The target was a Fic family protein from Bacteroides.

Target sequence: MVEKEHLSTTQVENLIAVIGENTYSVTEMMEKLQLNNRRYFTKEYLKIAVTEGQVEPIYPESPNHPRQKYRLTDKGKGLLQ

Starting nanobody sequence: QVQLVETGGGLVQAGGSLRLSCVASGGTSSIFNMGWFRQAPGKERDFVAGIFWRSGATYYQDSVKGRFTISRDNAKNTVYLQMNSLKPEDTAVYYCKAKVFVSSTGLDLYDVWGRGTLVTVSS

In silico complex, binder last:
């Protein structure tokens, strides 16, 4: 049995659960996860969830948009239901 | 195959509390998450609360946040829904649901449902 066959890490599971049906900035997500280190959050949570197609930015054409926020994709929402 | 049995439903006055239990049996190592849905008369079945089996992370529909708490007892393969500050709008049949892996090598999930337990909240 290969443990790596699971859909997401526990960090990504926590992120998906925190976002739910909401749309949050990086700061808001980090606050709800009680994380202080933005680089760590981006690497271990956000970038993985976006790459796996579970989380998406609301301004996908402007990655560095100053008011960027994130929400669950349909794939991400499916994991909650 | 995974089987789910709910208990704990009943009649309660508004403002009261109930605790629902859902016991999972058969193939429980394959469970991805578990949760609760509810269906009021004449309405669609709606999500209430869920928990990831591995991480224990919980998530809730907004209308129940702060009033309902989902938890698990890994040793008993049991998920609980503690319902506090109950309102007549919470009256529904409550269903336990699990998402379960089809096989150990795939990523496909299928749903398993319990039979439901009736919760009636009187005004």
């Amino acid at each position: 049995m290969v443990e790596k066959e699971h859909l997401s890490t526990t960090q990504v599971e926590n992120l998906i659960a925190v976002i739910g049906e909401n749309t949050y900035s990086v700061t808001e997500m980090m606050e709800k996860l009680q994380l202080n280190n933005r680089r760590y959050f981006t690497k271990e949570y956000l970038k993985i969830a976006v790459t796996e197609g579970q989380v998406e930015p609301i301004y996908p054409e402007s990655p560095n948009h100053p008011r960027q926020k994130y929400r669950l994709t349909d794939k991400g929402k499916g994991l909650l239901q | 195959q995974v089987q789910l049995v709910e208990t704990g439903g009943g009649l309660v006055q508004a403002g009261g509390s109930l605790r629902l239990s859902c016991v999972a049996s058969g193939g429980t190592s394959s469970i991805f998450n578990m949760g609760w849905f509810r269906q009021a008369p004449g309405k669609e079945r709606d999500f209430v609360a869920g928990i990831f089996w591995r991480s224990g992370a919980t998530y809730y529909q907004d209308s129940v946040k702060g009033r309902f708490t989902i938890s698990r007892d890994n040793a008993k393969n049991t998920v609980y829904l503690q319902m506090n500050s109950l309102k007549p709008e919470d009256t529904a049949v409550y269903y336990c649901k699990a998402k379960v892996f089809v096989s150990s090598t795939g990523l496909d999930l299928y749903d398993v449902w319990g039979r439901g337990t009736l919760v009636t909240v009187s005004s």

All structures and outcomes described here were computed, and none was measured experimentally.

## Round 1: Phe32Tyr

The binder's Phe32, in CDR1, rested against target Leu7 and Leu79. Substituting tyrosine was predicted to be harmless, and the starting design remained the reference, the best design so far. Tyr32 kept only the Leu79 contact, and its hydroxyl apparently offered nothing to this nonpolar patch.

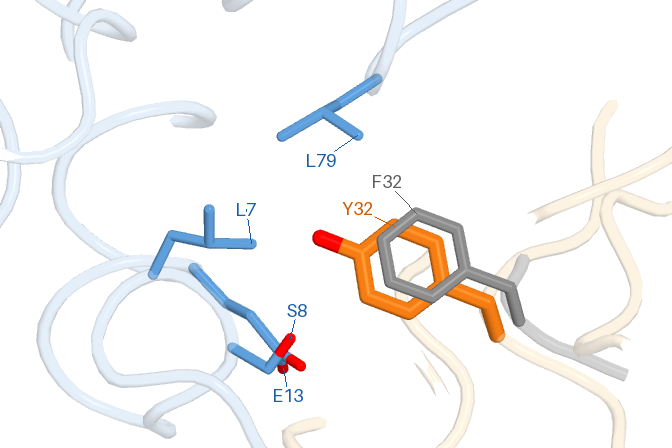
Phe32Tyr near target Leu7 and Leu79, with the old side chain gray, the new one orange and target residues blue. Only one of the repeated predictions is pictured each time, with dashes for its possible hydrogen bonds; some don't hold up in repeat predictions, and the text doesn't count them.

## Round 2: Ser55Gly

Ser55, in CDR2, lay against target Thr10 and Glu13 and hydrogen-bonded to the latter. Glycine was predicted to boost binding and entered the reference. Gly55 only grazed both residues, so a smaller residue or a freer backbone may have mattered more than the hydrogen bond.

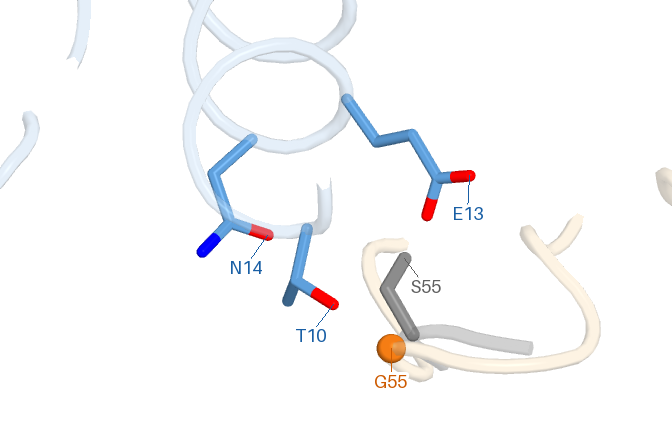
Ser55Gly beside target Thr10, Glu13 and Asn14.

## Round 3: Lys99Tyr

In CDR3, Lys99 contacted target Gln81 and hydrogen-bonded to its backbone. Predicted affinity was far lower with tyrosine, which was discarded. The variant could not be placed reliably; a rigid, neutral ring probably could not replace a flexible, charged chain at the target's C-terminal end.

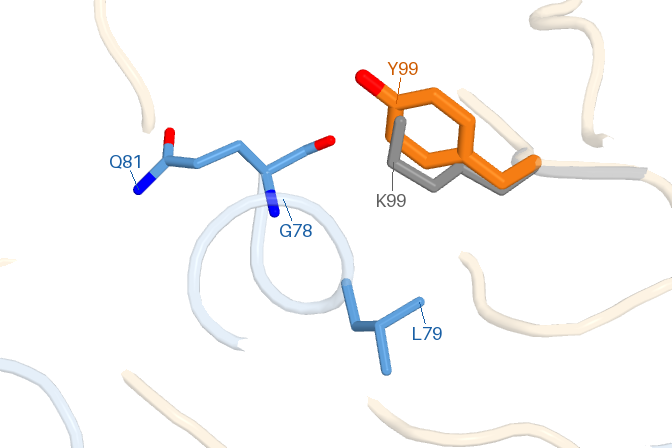
Lys99Tyr overlaid on the reference pose, near target Gly78, Leu79 and Gln81.

## Round 4: Phe52Leu

Phe52, in CDR2, sat against target Glu13 and Leu80. Leucine was predicted to diminish binding sharply, so phenylalanine stayed. No dependable binding mode emerged, suggesting that hydrophobicity without the broad, flat ring was insufficient.

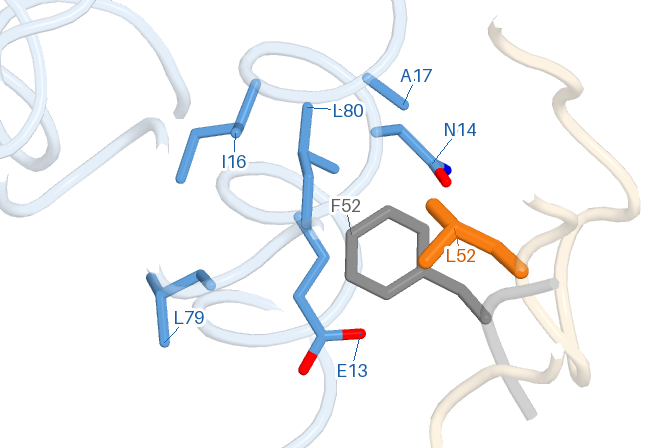
Phe52Leu among target Glu13, Ile16, Ala17 and Leu80.

## Round 5: Gly106Arg

Gly106, in CDR3, made glancing contact with target Lys4 and Glu5. Arginine left predicted affinity essentially unchanged and was not adopted. It merely brushed target His6, and its long side chain may have stayed largely in solvent.

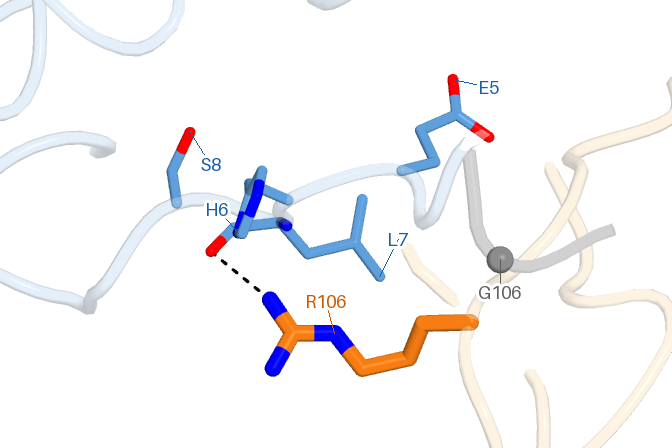
Gly106Arg near target Glu5, His6 and Leu7.

## Round 6: Phe52Tyr

This substitution added a hydroxyl to the CDR2 ring that met target Glu13 and Leu80. It was predicted to be very harmful and was dropped. The modelled complex was uncertain, but the site plausibly lacked room or a polar partner for the hydroxyl.

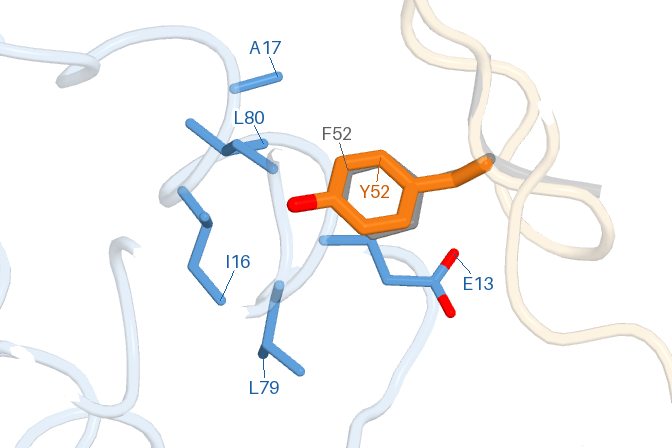
Phe52Tyr superposed on the reference pose, with target Glu13, Ala17 and Leu80.

## Round 7: Phe101Tyr

Phe101, in CDR3, had no consistent contact with the target. Predicted affinity was higher with tyrosine, which joined Gly55 in the reference. Tyr101 lightly touched target His6 and Leu7. A more polar ring may have suited this loop, although such faint contacts hardly explained the gain.

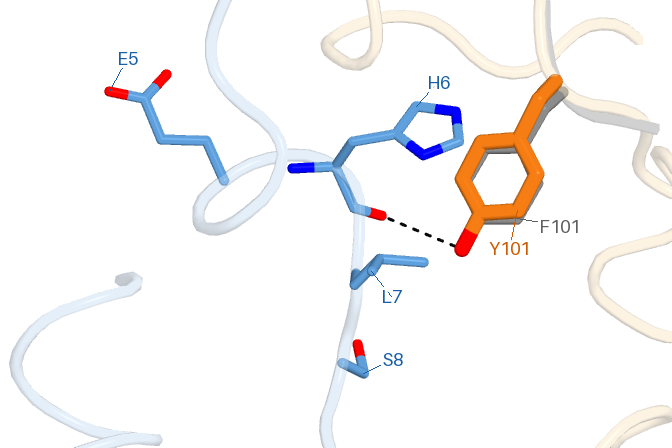
Phe101Tyr beside target His6 and Leu7.

## Round 8: Arg54Glu

Arg54, in CDR2, formed a salt bridge with target Glu13, hydrogen-bonded to the Ser8 backbone and leaned on Thr10. Reversing its charge was predicted to diminish binding greatly, and arginine was retained. The variant had no credible pose; glutamate would presumably repel Glu13 and could not donate the hydrogen bond.

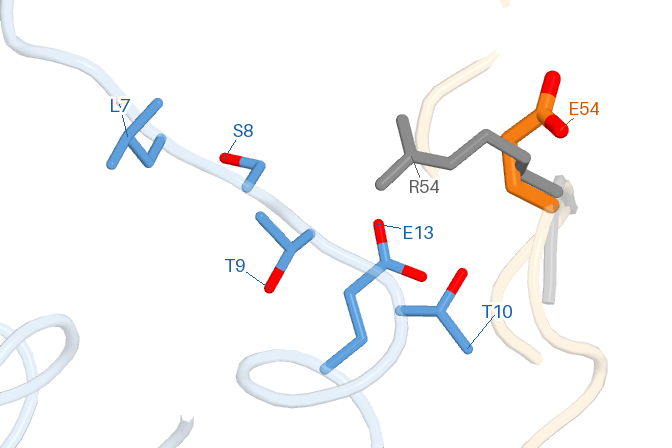
Arg54Glu near target Ser8, Thr10 and Glu13.

## Round 9: Asn33Ile

Asn33, in CDR1, hydrogen-bonded to the backbone of target Leu79. Isoleucine was predicted to be harmful and was set aside. Ile33 packed against Leu79, while binder Lys99 gained a hydrogen bond to the target's Gln81 backbone. Neither appeared to compensate for losing the amide's bond.

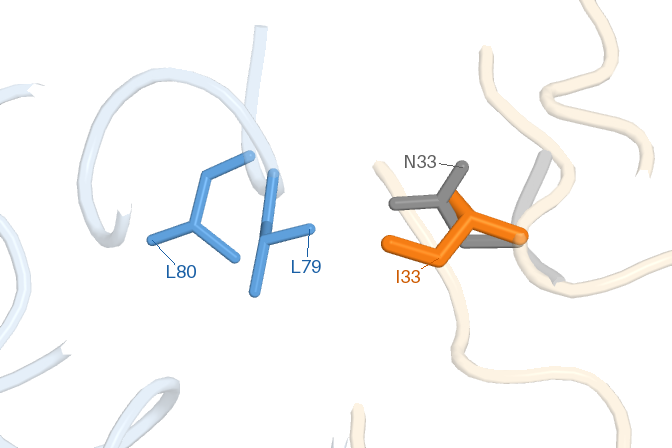
Asn33Ile beside target Leu79 and Leu80.

## Round 10: Ala57Leu

The methyl group of Ala57, in CDR2, abutted target Asn14. With leucine, predicted affinity was much lower, and the reference stood. The binder's placement became uncertain, perhaps because the larger side chain could not fit against the target helix.

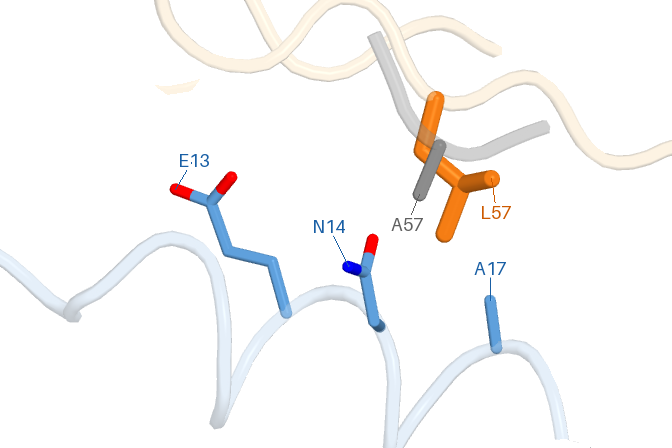
Ala57Leu near target Glu13, Asn14 and Ala17.

## Round 11: Phe52Asn

Here a small amide replaced the CDR2 ring lying on target Glu13 and Leu80. The substitution was predicted to be severely harmful and was not kept. No reliable complex resulted, and asparagine likely supplied too little nonpolar surface.

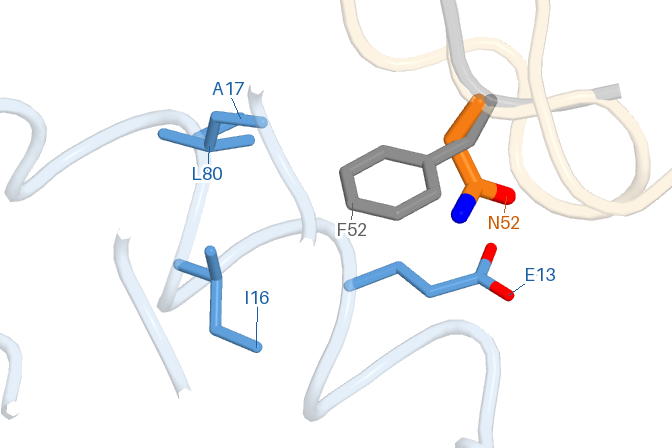
Phe52Asn overlaid on the reference pose, among target Glu13, Ile16, Ala17 and Leu80.

## Round 12: Lys97Asp

Lys97, in CDR3, donated a hydrogen bond to the backbone of target Gln81. Aspartate was predicted to diminish binding, so lysine remained. Asp97 made no lasting target contact, probably because it was short and lacked a donor. Binder Lys99 gained a bond to the same residue's backbone, which may have softened the loss.

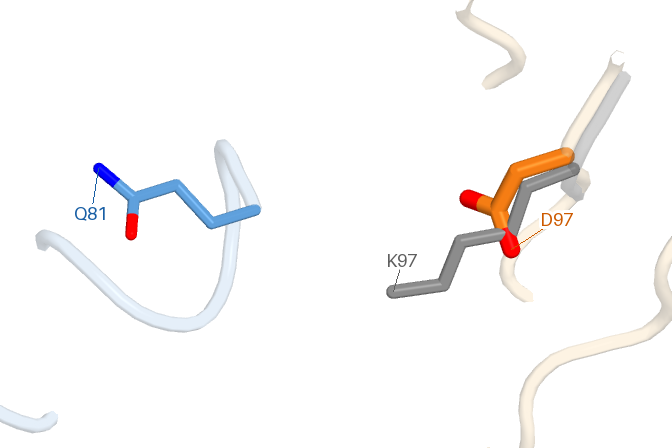
Lys97Asp with target Gln81.

## Round 13: Gly55Arg

Gly55, in CDR2, only skimmed target Thr10 and Glu13. Predicted affinity was far lower with arginine, and glycine was kept. The variant could not be positioned with confidence. Together with the advantage of glycine over serine, this suggested a site with little room, despite the nearby negative charge.

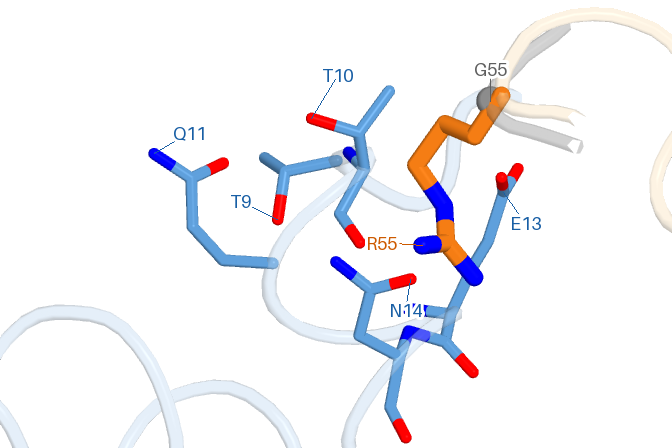
Gly55Arg superposed on the reference pose, near target Thr10, Glu13 and Asn14.

## Round 14: Thr58Leu

Thr58, in CDR2, had marginal contact with target Ala17. Leucine was predicted to be helpful and was carried forward with Gly55 and Tyr101. Its own contact stayed marginal, but binder Leu109 now packed against target Leu7. The benefit may therefore have been indirect, through a shift in how the binder sat.

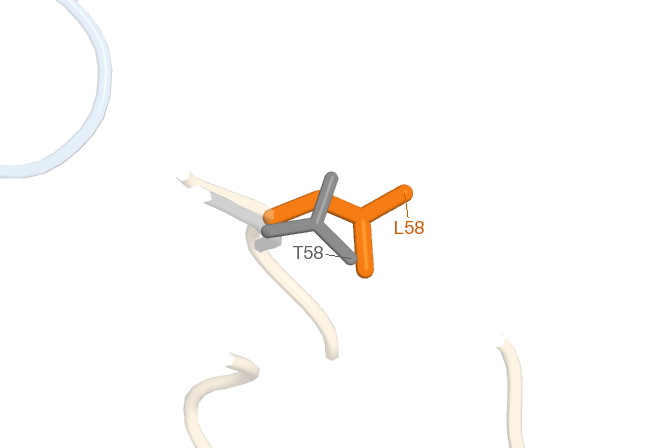
Thr58Leu, with no target residue close enough to be drawn.

## Round 15: Thr105Ile

Thr105, in CDR3, just reached target Lys4. Isoleucine was predicted to diminish binding strongly and was rejected. Ile105 had no stable target contact, binder Arg54 lost its hydrogen bond and packing with target His6, and binder Tyr101 exchanged target Lys4 for His6. The nonpolar side chain may have rearranged the loop.

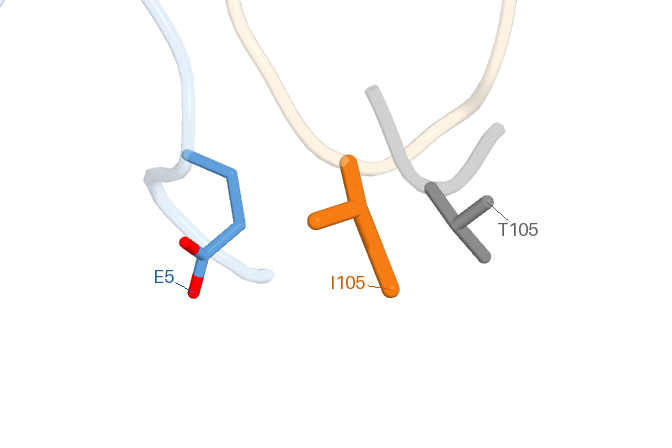
Thr105Ile near target Glu5.

## Round 16: Ser103Glu

The backbone of Ser103, in CDR3, hydrogen-bonded to target Lys4. Glutamate gave a much lower predicted affinity and was not retained. Glu103 only grazed Lys4, and binder Tyr101 and Leu107 lost their packing with target Lys4 and His6, respectively. Binder Phe47 newly met target Gln81, and binder Tyr59 bonded to the target's Leu80 backbone, but a loosened CDR3 seemingly outweighed these gains.

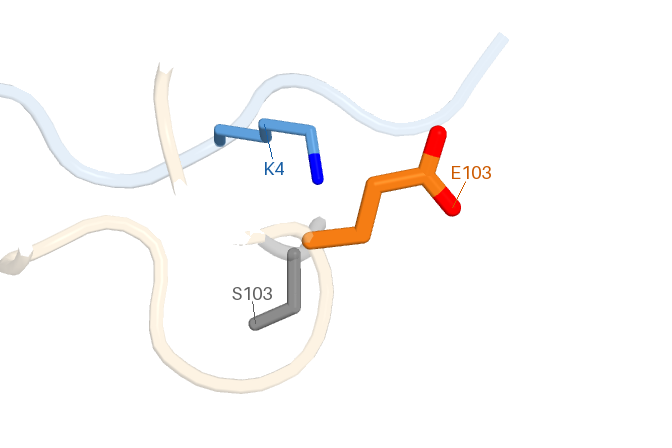
Ser103Glu beside target Lys4.

## Round 17: Leu109His

Leu109, in CDR3, made a hydrophobic contact with target Leu7. Histidine was predicted to be very harmful, leaving the reference unchanged. His109 did not engage the target steadily. Although binder Phe47 gained contact with target Gln81, binder Arg54 lost its hold on target His6, as did Tyr101 on target Lys4. The leucine pair had probably helped to steady this region.

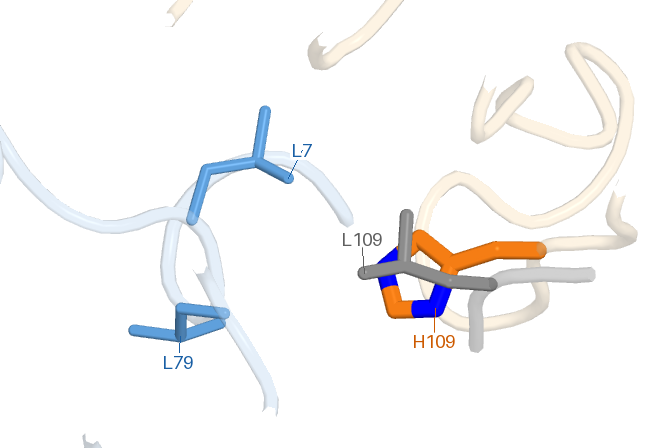
Leu109His with target Leu7 and Leu79.

## Round 18: Phe52Tyr

This CDR2 substitution recurred in the updated reference, where Phe52 contacted target Ala17 as well as Glu13 and Leu80. Predicted affinity was again far lower, and phenylalanine stayed. The pose was unresolved, consistent with a snug site that could not accommodate a hydroxyl.

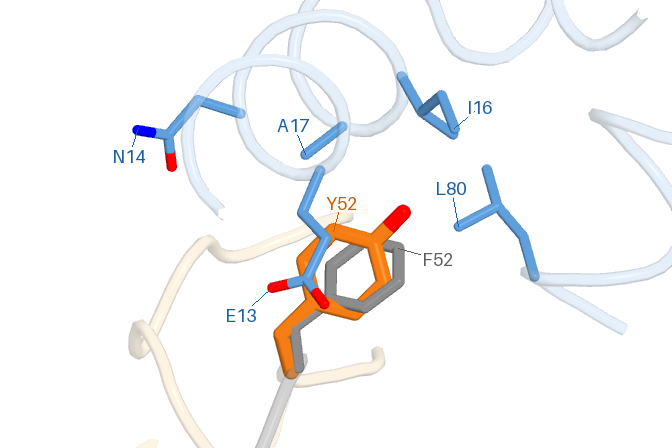
Phe52Tyr overlaid on the reference pose, beside target Glu13, Ala17 and Leu80.

## Round 19: Tyr110Ala

Tyr110, in CDR3, made no persistent target contact. Alanine was predicted to diminish binding and was not adopted. Ala110 was equally detached, yet binder Arg54 traded its interactions with target His6 for packing against Thr9, and binder Tyr101 lost a hydrogen bond to the target's Leu7 backbone. The ring may have supported CDR3 from within.

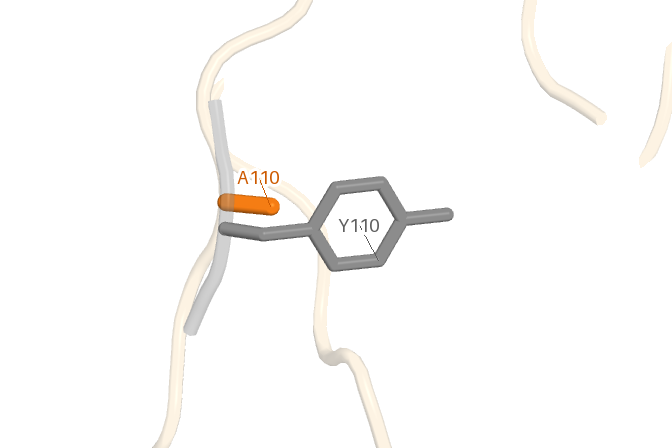
Tyr110Ala, with no target residue near enough to be shown.

## The resulting design

The best design carried Ser55Gly + Thr58Leu + Phe101Tyr. Its predicted affinity was far higher than that of the starting nanobody, although its interface was modelled with only moderate confidence.

Final sequence: QVQLVETGGGLVQAGGSLRLSCVASGGTSSIFNMGWFRQAPGKERDFVAGIFWRGGALYYQDSVKGRFTISRDNAKNTVYLQMNSLKPEDTAVYYCKAKVYVSSTGLDLYDVWGRGTLVTVSS

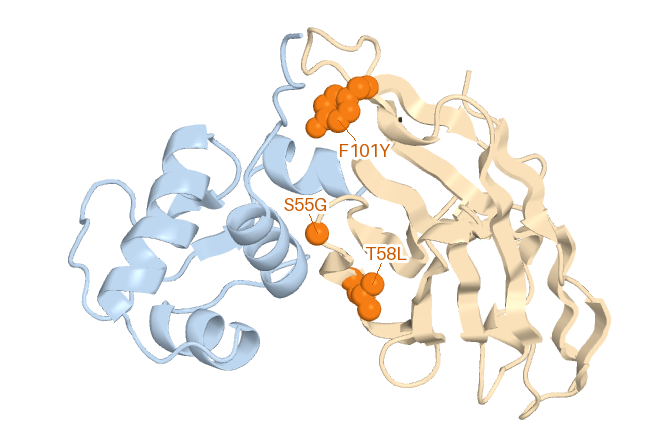
The whole final complex, with the target pale blue, the binder pale orange and the side chains that differ from the start as orange spheres.

## What the predictions favored

Against the target's helices, the predictions favored phenylalanine at binder position 52, covering target Glu13, Ala17 and Leu80, and arginine at 54, pairing with target Glu13. The neighboring positions did best with small residues, glycine at 55 and alanine at 57, while leucine at 58 seemed to help indirectly.

At the target's C-terminal end, they favored hydrogen-bond donors: binder Asn33, Lys97 and Lys99 together engaged the backbone of target Gly78, Leu79 and Gln81. The target loop from Lys4 to Leu7 was held mainly by CDR3, through Tyr101, the backbones of Ser103 and Gly106, and the nonpolar Leu107 and Leu109.

The predictions argued against leucine, tyrosine or asparagine at binder position 52, bulk at 55 or 57, acidic residues at 54, 97 or 103, and histidine at 109. They also favored keeping binder Thr105 and Tyr110, whose replacement disturbed contacts elsewhere even though they scarcely met the target themselves.